# Editing a nanobody against ciliary neurotrophic factor

The target is ciliary neurotrophic factor from Elapinae, possibly a single domain of it.

Target sequence: LYNGHKHLGIQQVSISYCQLEFCDMERCFNQIRAGLQTYSSYLSHIHQILTDYADHVHLIQKDISSLYHNIQQQMEESLLTIVEYPPAESEPTFVGVHRKIGSYLVLDKLQLFMKGIFQALSHCTKQRESMENSH

Starting nanobody, numbered sequentially along the chain: QVQLVESGGGLVQPGGSLRLSCVASGFITSFSFMNWFRQAPGKEREFVAGVGGLLGSTYYADSVKGRFTVSRDDAKNTVYLQMNSLKPEDTGVYYCKRLDILLDEQLWGQGTQVTVSS

Here is the predicted structure of the unmutated complex.
Amino acid sequence: LYNGHKHLGIQQVSISYCQLEFCDMERCFNQIRAGLQTYSSYLSHIHQILTDYADHVHLIQKDISSLYHNIQQQMEESLLTIVEYPPAESEPTFVGVHRKIGSYLVLDKLQLFMKGIFQALSHCTKQRESMENSH
Amino acid sequence: QVQLVESGGGLVQPGGSLRLSCVASGFITSFSFMNWFRQAPGKEREFVAGVGGLLGSTYYADSVKGRFTVSRDDAKNTVYLQMNSLKPEDTGVYYCKRLDILLDEQLWGQGTQVTVSS
Repeated sequence: LYNGHKHLGIQQVSISYCQLEFCDMERCFNQIRAGLQTYSSYLSHIHQILTDYADHVHLIQKDISSLYHNIQQQMEESLLTIVEYPPAESEPTFVGVHRKIGSYLVLDKLQLFMKGIFQALSHCTKQRESMENSH
Repeated sequence: QVQLVESGGGLVQPGGSLRLSCVASGFITSFSFMNWFRQAPGKEREFVAGVGGLLGSTYYADSVKGRFTVSRDDAKNTVYLQMNSLKPEDTGVYYCKRLDILLDEQLWGQGTQVTVSS
């Protein structure tokens, strides 16, 4: 299982700090930012592979960029520490034989990642509102 | 058997407004895009506006920016095109198109006529 991820060149992205019973928002946002960077790198390759959908892959790239910058802005406004990771090499380029299959797998994982982000942020928002409303 | 059904077209005076609807019978995924195109007589079909992607972002052709608004109601599987400040050059058949990257799917509706004239 672990070695299968490496052979496909698709890195698993974690948002574990967003899923704690008590959200660690600083670490959570940094995990989300790191994941968004990873998928942005993958999308650059998918744009060249799925040529029939290139314009729409570009729209997805813009969505990722928007979310990344919105989170960074919110972190700066909340005085949270931003962790800058150096750009990693793009991993899907190492799966040349299965370029289309790898692209669809990445997109599916991105969909799950986005669902995970929204669920986790909903959880953290409810937790904060509950604490503020407590007597 | 996915189906797209447009409605809301009609005859309107310049400066008027219309609201088009497109009802889809299928599920909209995170990689779905719902686009509006239009075709004037003797011309090729041209992009007008769309909504989709991971954030449900909207995007517009330059010729309609500021006048048209696209929106989506996921509970009703419906996409709307609000057309304000209509001009004679907006006249044409308006088509709804659904595209989904993961499903490798591109579907067109049958179109609804919009006529802008005095």

All structures and outcomes here are computed rather than measured, so real binding may differ.

1. Is the G52A and S57Y variant an improvement over the starting nanobody? No, it is predicted to be a large step backward. In the binder's CDR2 loop, Gly52 only grazes target Asp63, while Ser57 hydrogen bonds to it. The swaps add a methyl group at the first position and an aromatic ring at the second. Disturbing that hydrogen bond may matter, but the variant has no reliable modelled pose to show what changes.

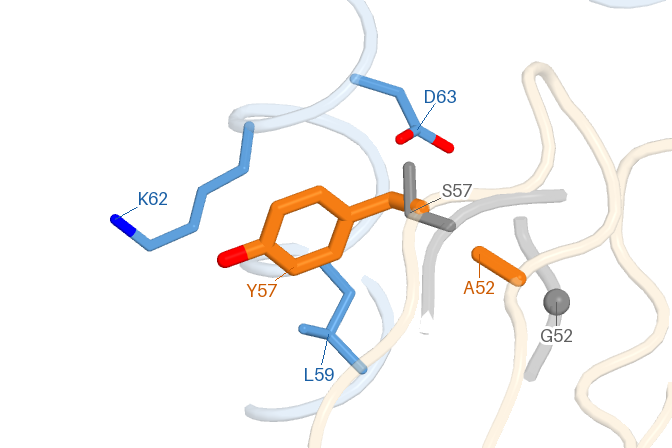
G52A and S57Y near target Leu59, Lys62 and Asp63, with old side chains in gray, new ones in orange and target residues in blue. Only one of the repeated predictions is pictured each time, with dashes for its possible hydrogen bonds; the description keeps to bonds found in a majority of the models.

2. Would I regret ordering T29D with F33L? Probably, since predicted binding gets much worse. In CDR1, binder Phe33 rests against target His56, Leu59 and Ile60, and the smaller leucine no longer reaches Ile60. Position 29 skims target Gln111 as either threonine or aspartate, but neighboring binder Ser30 loses its packing and backbone hydrogen bond there. Either disturbance could contribute.

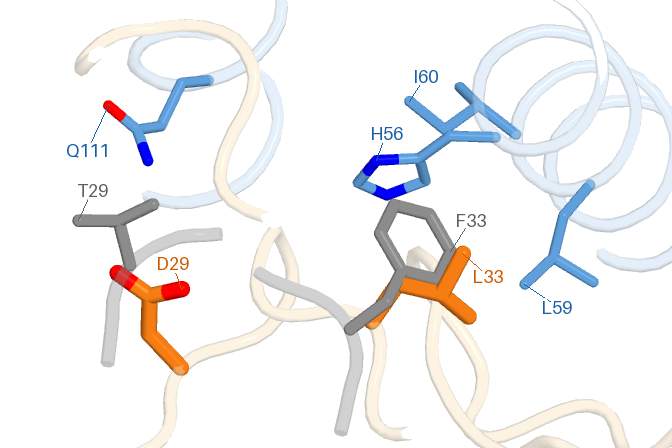
T29D and F33L with target His56, Leu59, Ile60 and Gln111.

3. How does the L54F and S57R variant bind compared with the parent sequence? It is predicted to bind more tightly, and both swaps are carried forward. Binder Phe54 keeps leucine's contacts with target Ile60, Leu110 and Met114 and its backbone hydrogen bond to Asp63, while trading packing against Asp63 and Ile64 for Gln111 and Phe118. Where binder Ser57 offers a hydrogen bond to target Asp63, Arg57 forms a salt bridge. It also lies against target Lys62 and hydrogen bonds to that residue's backbone and to Ser66. A long, positive side chain seems well suited to this polar patch, although the gain cannot be assigned to either swap alone.

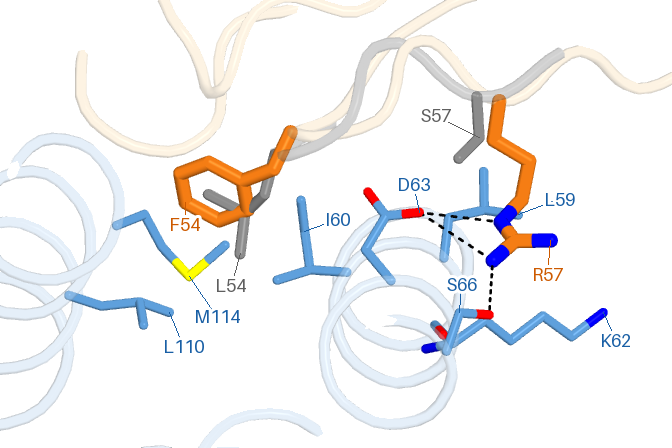
L54F and S57R with target Ile60, Lys62, Asp63, Ser66, Leu110 and Met114.

4. What is the expected effect of F33M with Y59F? The pair is expected to diminish binding greatly. Binder Met33 touches only target His56, giving up the ring's contacts with Leu59 and Ile60. Binder position 59 meets target Leu59 with or without its hydroxyl, and binder Arg57 gains a contact there too. The likelier cause is F33M, as a flexible chain covers less of this hydrophobic surface than a flat ring does.

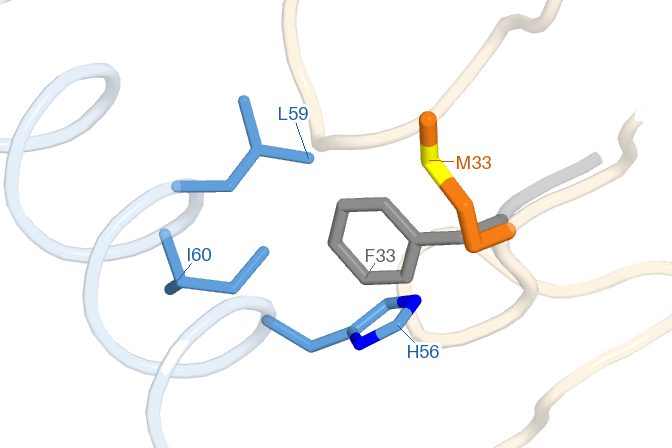
F33M with target His56, Leu59 and Ile60.

5. Could F33Q and I101S cost the binder some of its grip? Yes, the predicted grip loosens sharply. In the parent sequence, Phe33 covers target His56, Leu59 and Ile60, while Ile101 in CDR3 sits against target Tyr53, His56 and Val57. The variant cannot be placed with confidence. Both swaps put polar groups where hydrophobic ones were, which plausibly undermines the packing around target His56.

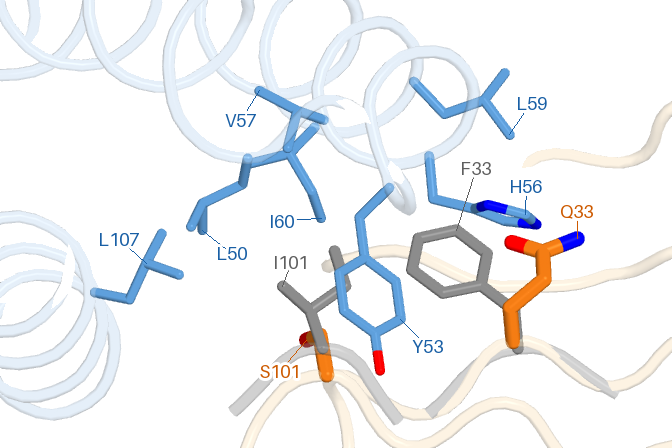
F33Q and I101S overlaid on the parent's pose, with target Tyr53, His56, Val57, Leu59 and Ile60.

6. Can the F31K and E105Y variant out-bind the parent sequence? No, it is predicted to fall far short. Binder Phe31 nestles among target Ile60, Leu107, Leu110 and Gln111, a largely hydrophobic patch spanning two helices. Binder Glu105 hydrogen bonds to target Tyr53 through its backbone, which tyrosine could in principle also do. No dependable pose emerges, but the cost of burying lysine's charge in the ring's place is a reasonable suspect.

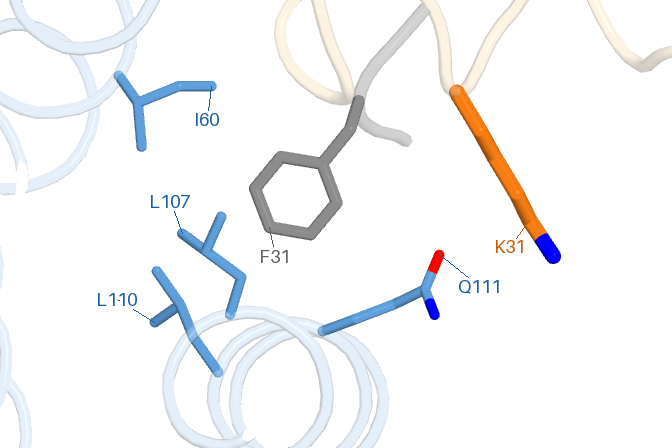
F31K overlaid on the parent's pose, with target Ile60, Leu107, Leu110 and Gln111.

7. Does F54M with R57M improve on the parent sequence? No, modelled binding takes a big step back. Binder Met54 retains much of the hydrophobic packing, touching target Ile60, Ile64, Leu110 and Met114, though no longer Gln111 or Phe118. Binder Met57 lies along target Lys62 and Asp63, but the salt bridge and arginine's hydrogen bonds are gone. This suggests that length alone is not enough at position 57, though losing the ring at 54 may also count.

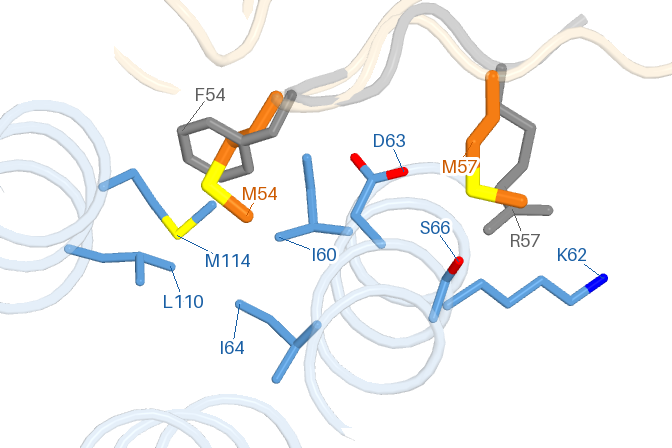
F54M and R57M with target Ile60, Lys62, Asp63, Ile64, Ser66, Leu110 and Met114.

8. Is F33A with R57D an order I would regret? Probably, as computed binding is far weaker. Alanine removes the binder's ring from target His56, Leu59 and Ile60. Aspartate replaces the arginine that pairs with target Asp63, so it would bring like charges together. Lost packing and repulsion are both sensible explanations, but there is no trustworthy pose to check them against.

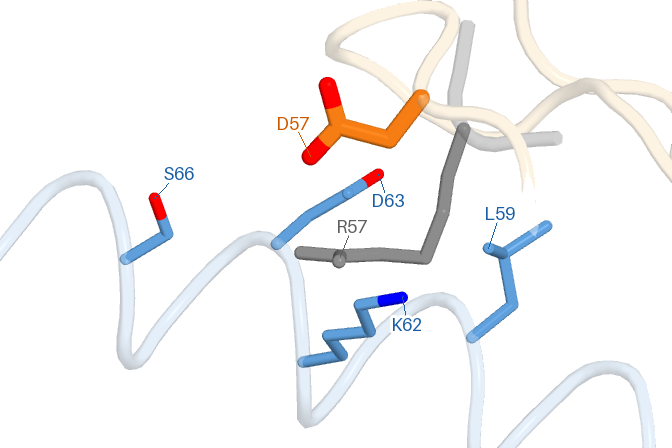
R57D with target Leu59, Lys62, Asp63 and Ser66.

9. How does binding with S30T and D104K compare with that of the parent sequence? It is predicted to be weaker. Binder Thr30 hydrogen bonds to target Gln111, which serine only brushes in this parent. In CDR3, however, Lys104 abandons aspartate's hydrogen bond and packing with target Tyr53 and leans on target Tyr104 instead. Binder Glu105 also loses its backbone hydrogen bond to target Tyr53, so the loop's looser hold on that tyrosine probably outweighs any gain.

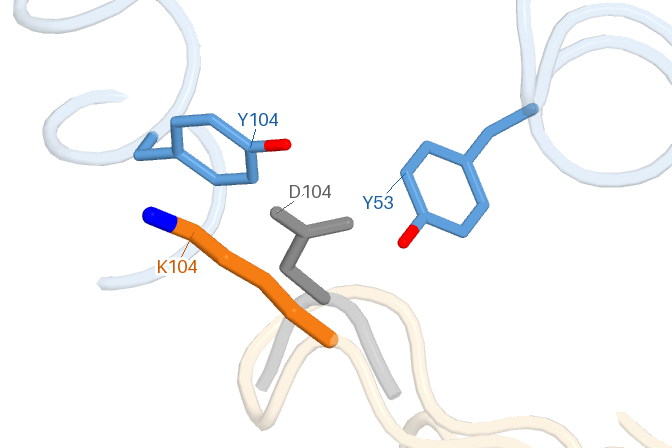
Binder D104K with target Tyr53 and Tyr104.

10. What should we expect G52Y and L99R to do to binding? They are expected to diminish it. Binder Arg99 touches target Tyr53 and His56, just as leucine does. The new Tyr52 reaches target Leu59, while binder Tyr59 loses its contact there. Nearby, binder Arg57 stops packing against target Lys62, and binder Phe54 picks up target Ile64. The added ring may crowd CDR2, or the charge at 99 may be unwelcome; the contacts do not settle which.

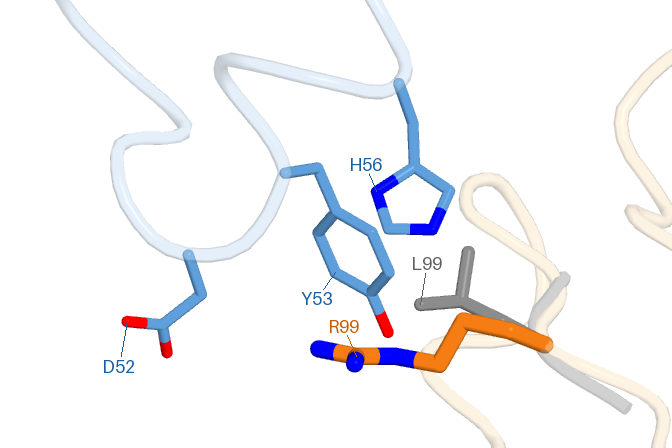
L99R with target Asp52, Tyr53 and His56.

11. Might F31K with D104S loosen the binder's hold? Yes, the predicted hold is much looser. Lysine again replaces the ring facing target Ile60, Leu107, Leu110 and Gln111, while serine replaces the aspartate bonded to target Tyr53. As in trial 6, the variant finds no convincing placement. The same result with a different companion swap strengthens the case against Lys31, without isolating it.

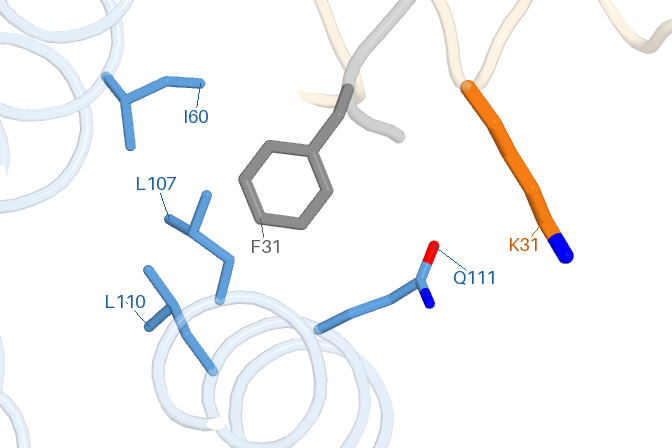
F31K laid onto the parent's pose, beside target Ile60, Leu107, Leu110 and Gln111.

12. Can I28T with T29S bind better than the parent sequence? Yes, it is predicted to, and both swaps join the parent sequence. Binder position 28 makes no consistent contact with the target before or after, and position 29 still only grazes target Gln111. The contacts do not explain the gain. Smaller, less hydrophobic side chains might suit the shape or exposure of CDR1, but that is conjecture.

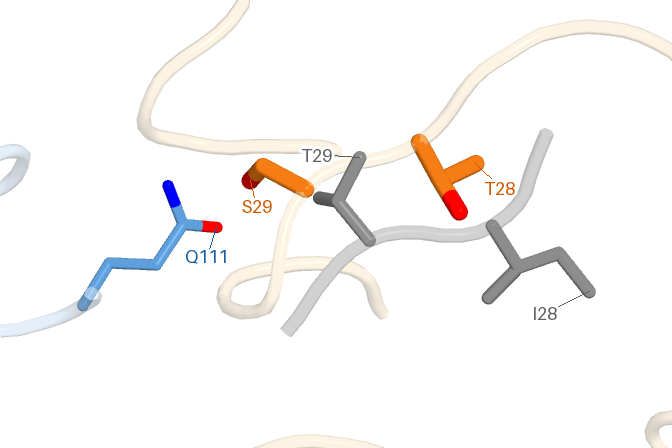
I28T and T29S with target Gln111.

13. Is the F31L and L99K variant an advance on the parent sequence? No, it is a step backward in predicted binding. Binder Leu31 still meets target Ile60 and Leu107 but misses Leu110 and Gln111, and binder Ser30 loses its packing and backbone hydrogen bond to Gln111. Binder Lys99 stays against target Tyr53 and His56 and adds a hydrogen bond to the backbone of Asp52, while binder Ile101 slips off target Val57. Leucine appears to be only a partial substitute for the ring at 31, though Lys99 may share the blame.

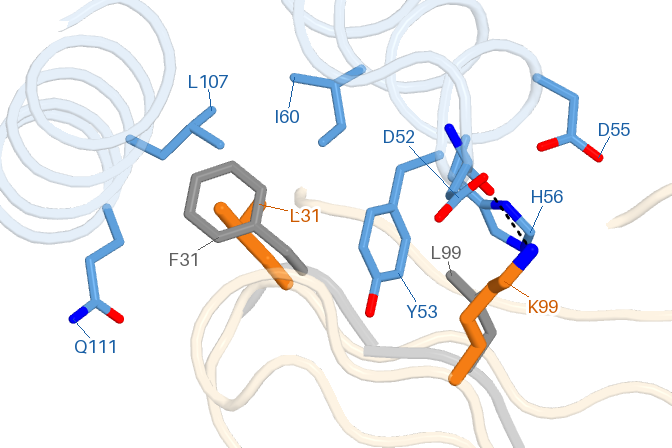
F31L and L99K with target Asp52, Tyr53, His56, Ile60, Leu107 and Gln111.

14. Would I be sorry to have ordered F54L with L102D? Probably, because predicted binding drops steeply. Binder Phe54 sits against target Ile60, Leu110 and Met114, and binder Leu102 lightly touches target Tyr104, Leu107, Asp108 and Gln111. The variant's pose is too uncertain to read. Since Leu54 packs well in the starting nanobody, suspicion falls more on Asp102, which would put a negative charge near target Asp108.

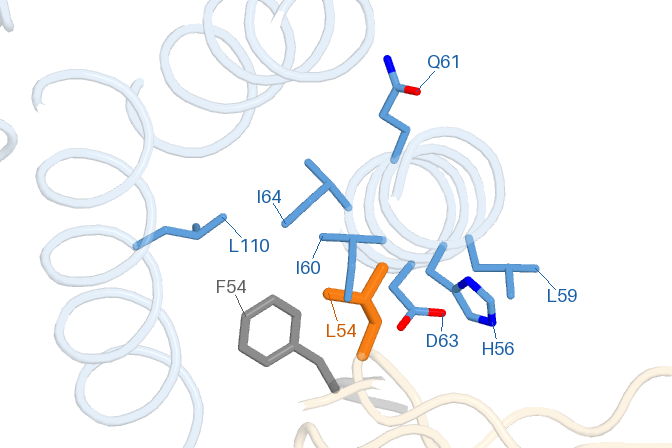
F54L overlaid on the parent's pose, with target Leu59, Ile60, Asp63, Ile64 and Leu110.

15. How does the N35Y and L99N variant bind relative to the parent sequence? It is modelled as binding more weakly. Binder Tyr35 preserves asparagine's hydrogen bond to target His56. Binder Asn99 adds a hydrogen bond to that histidine but gives up leucine's contact with target Tyr53. Farther away, binder Leu55 and Arg57 lose their packing against target Phe118 and Lys62, respectively. The new polar bond apparently does not repay the lost packing.

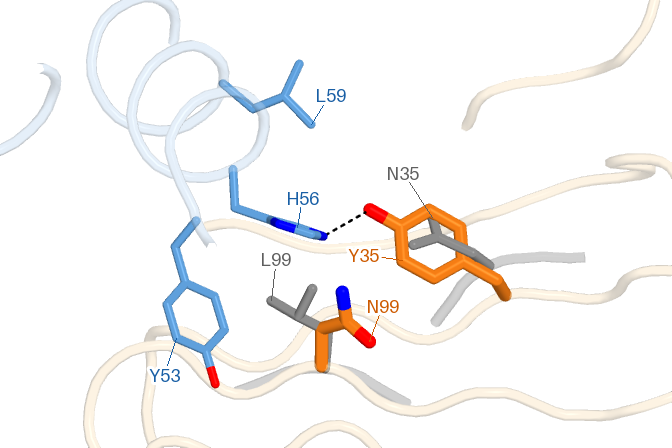
N35Y and L99N with target Tyr53, His56 and Leu59.

The best design overall comes from trial 12 and carries I28T, T29S, L54F and S57R. It is predicted to bind far better than the starting nanobody, with a confidently modelled interface.

Final sequence: QVQLVESGGGLVQPGGSLRLSCVASGFTSSFSFMNWFRQAPGKEREFVAGVGGFLGRTYYADSVKGRFTVSRDDAKNTVYLQMNSLKPEDTGVYYCKRLDILLDEQLWGQGTQVTVSS

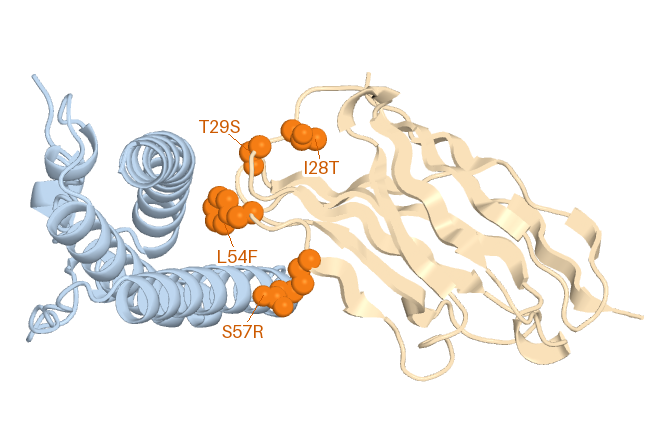
The final complex, with the target in pale blue, the binder in pale orange and side chains that differ from the start as orange spheres.

The predictions favor a binder that lays aromatic rings across the target's hydrophobic helical surface. Binder Phe31, Phe33 and Phe54 converge on target Ile60 and between them cover His56, Leu59, Leu107, Leu110 and Met114. Beside that patch, target Asp63 appears to want a positive partner, supplied by binder Arg57, along with backbone hydrogen bonds from binder positions 54 and 55.

Around target Tyr53 and His56, the favored arrangement combines hydrophobic binder Leu99 and Ile101 with hydrogen bonds from Asn35, Asp104 and the backbone of Glu105. Binder Thr28 and Ser29 are favored as a pair, for reasons that remain unclear.

The predictions argue against smaller or polar side chains at binder positions 31 and 33, replacing Arg57 with methionine or aspartate, placing an acid near target Asp108, and trading established packing for an extra hydrogen bond. Because every trial changes two positions, each preference for an individual residue remains an inference.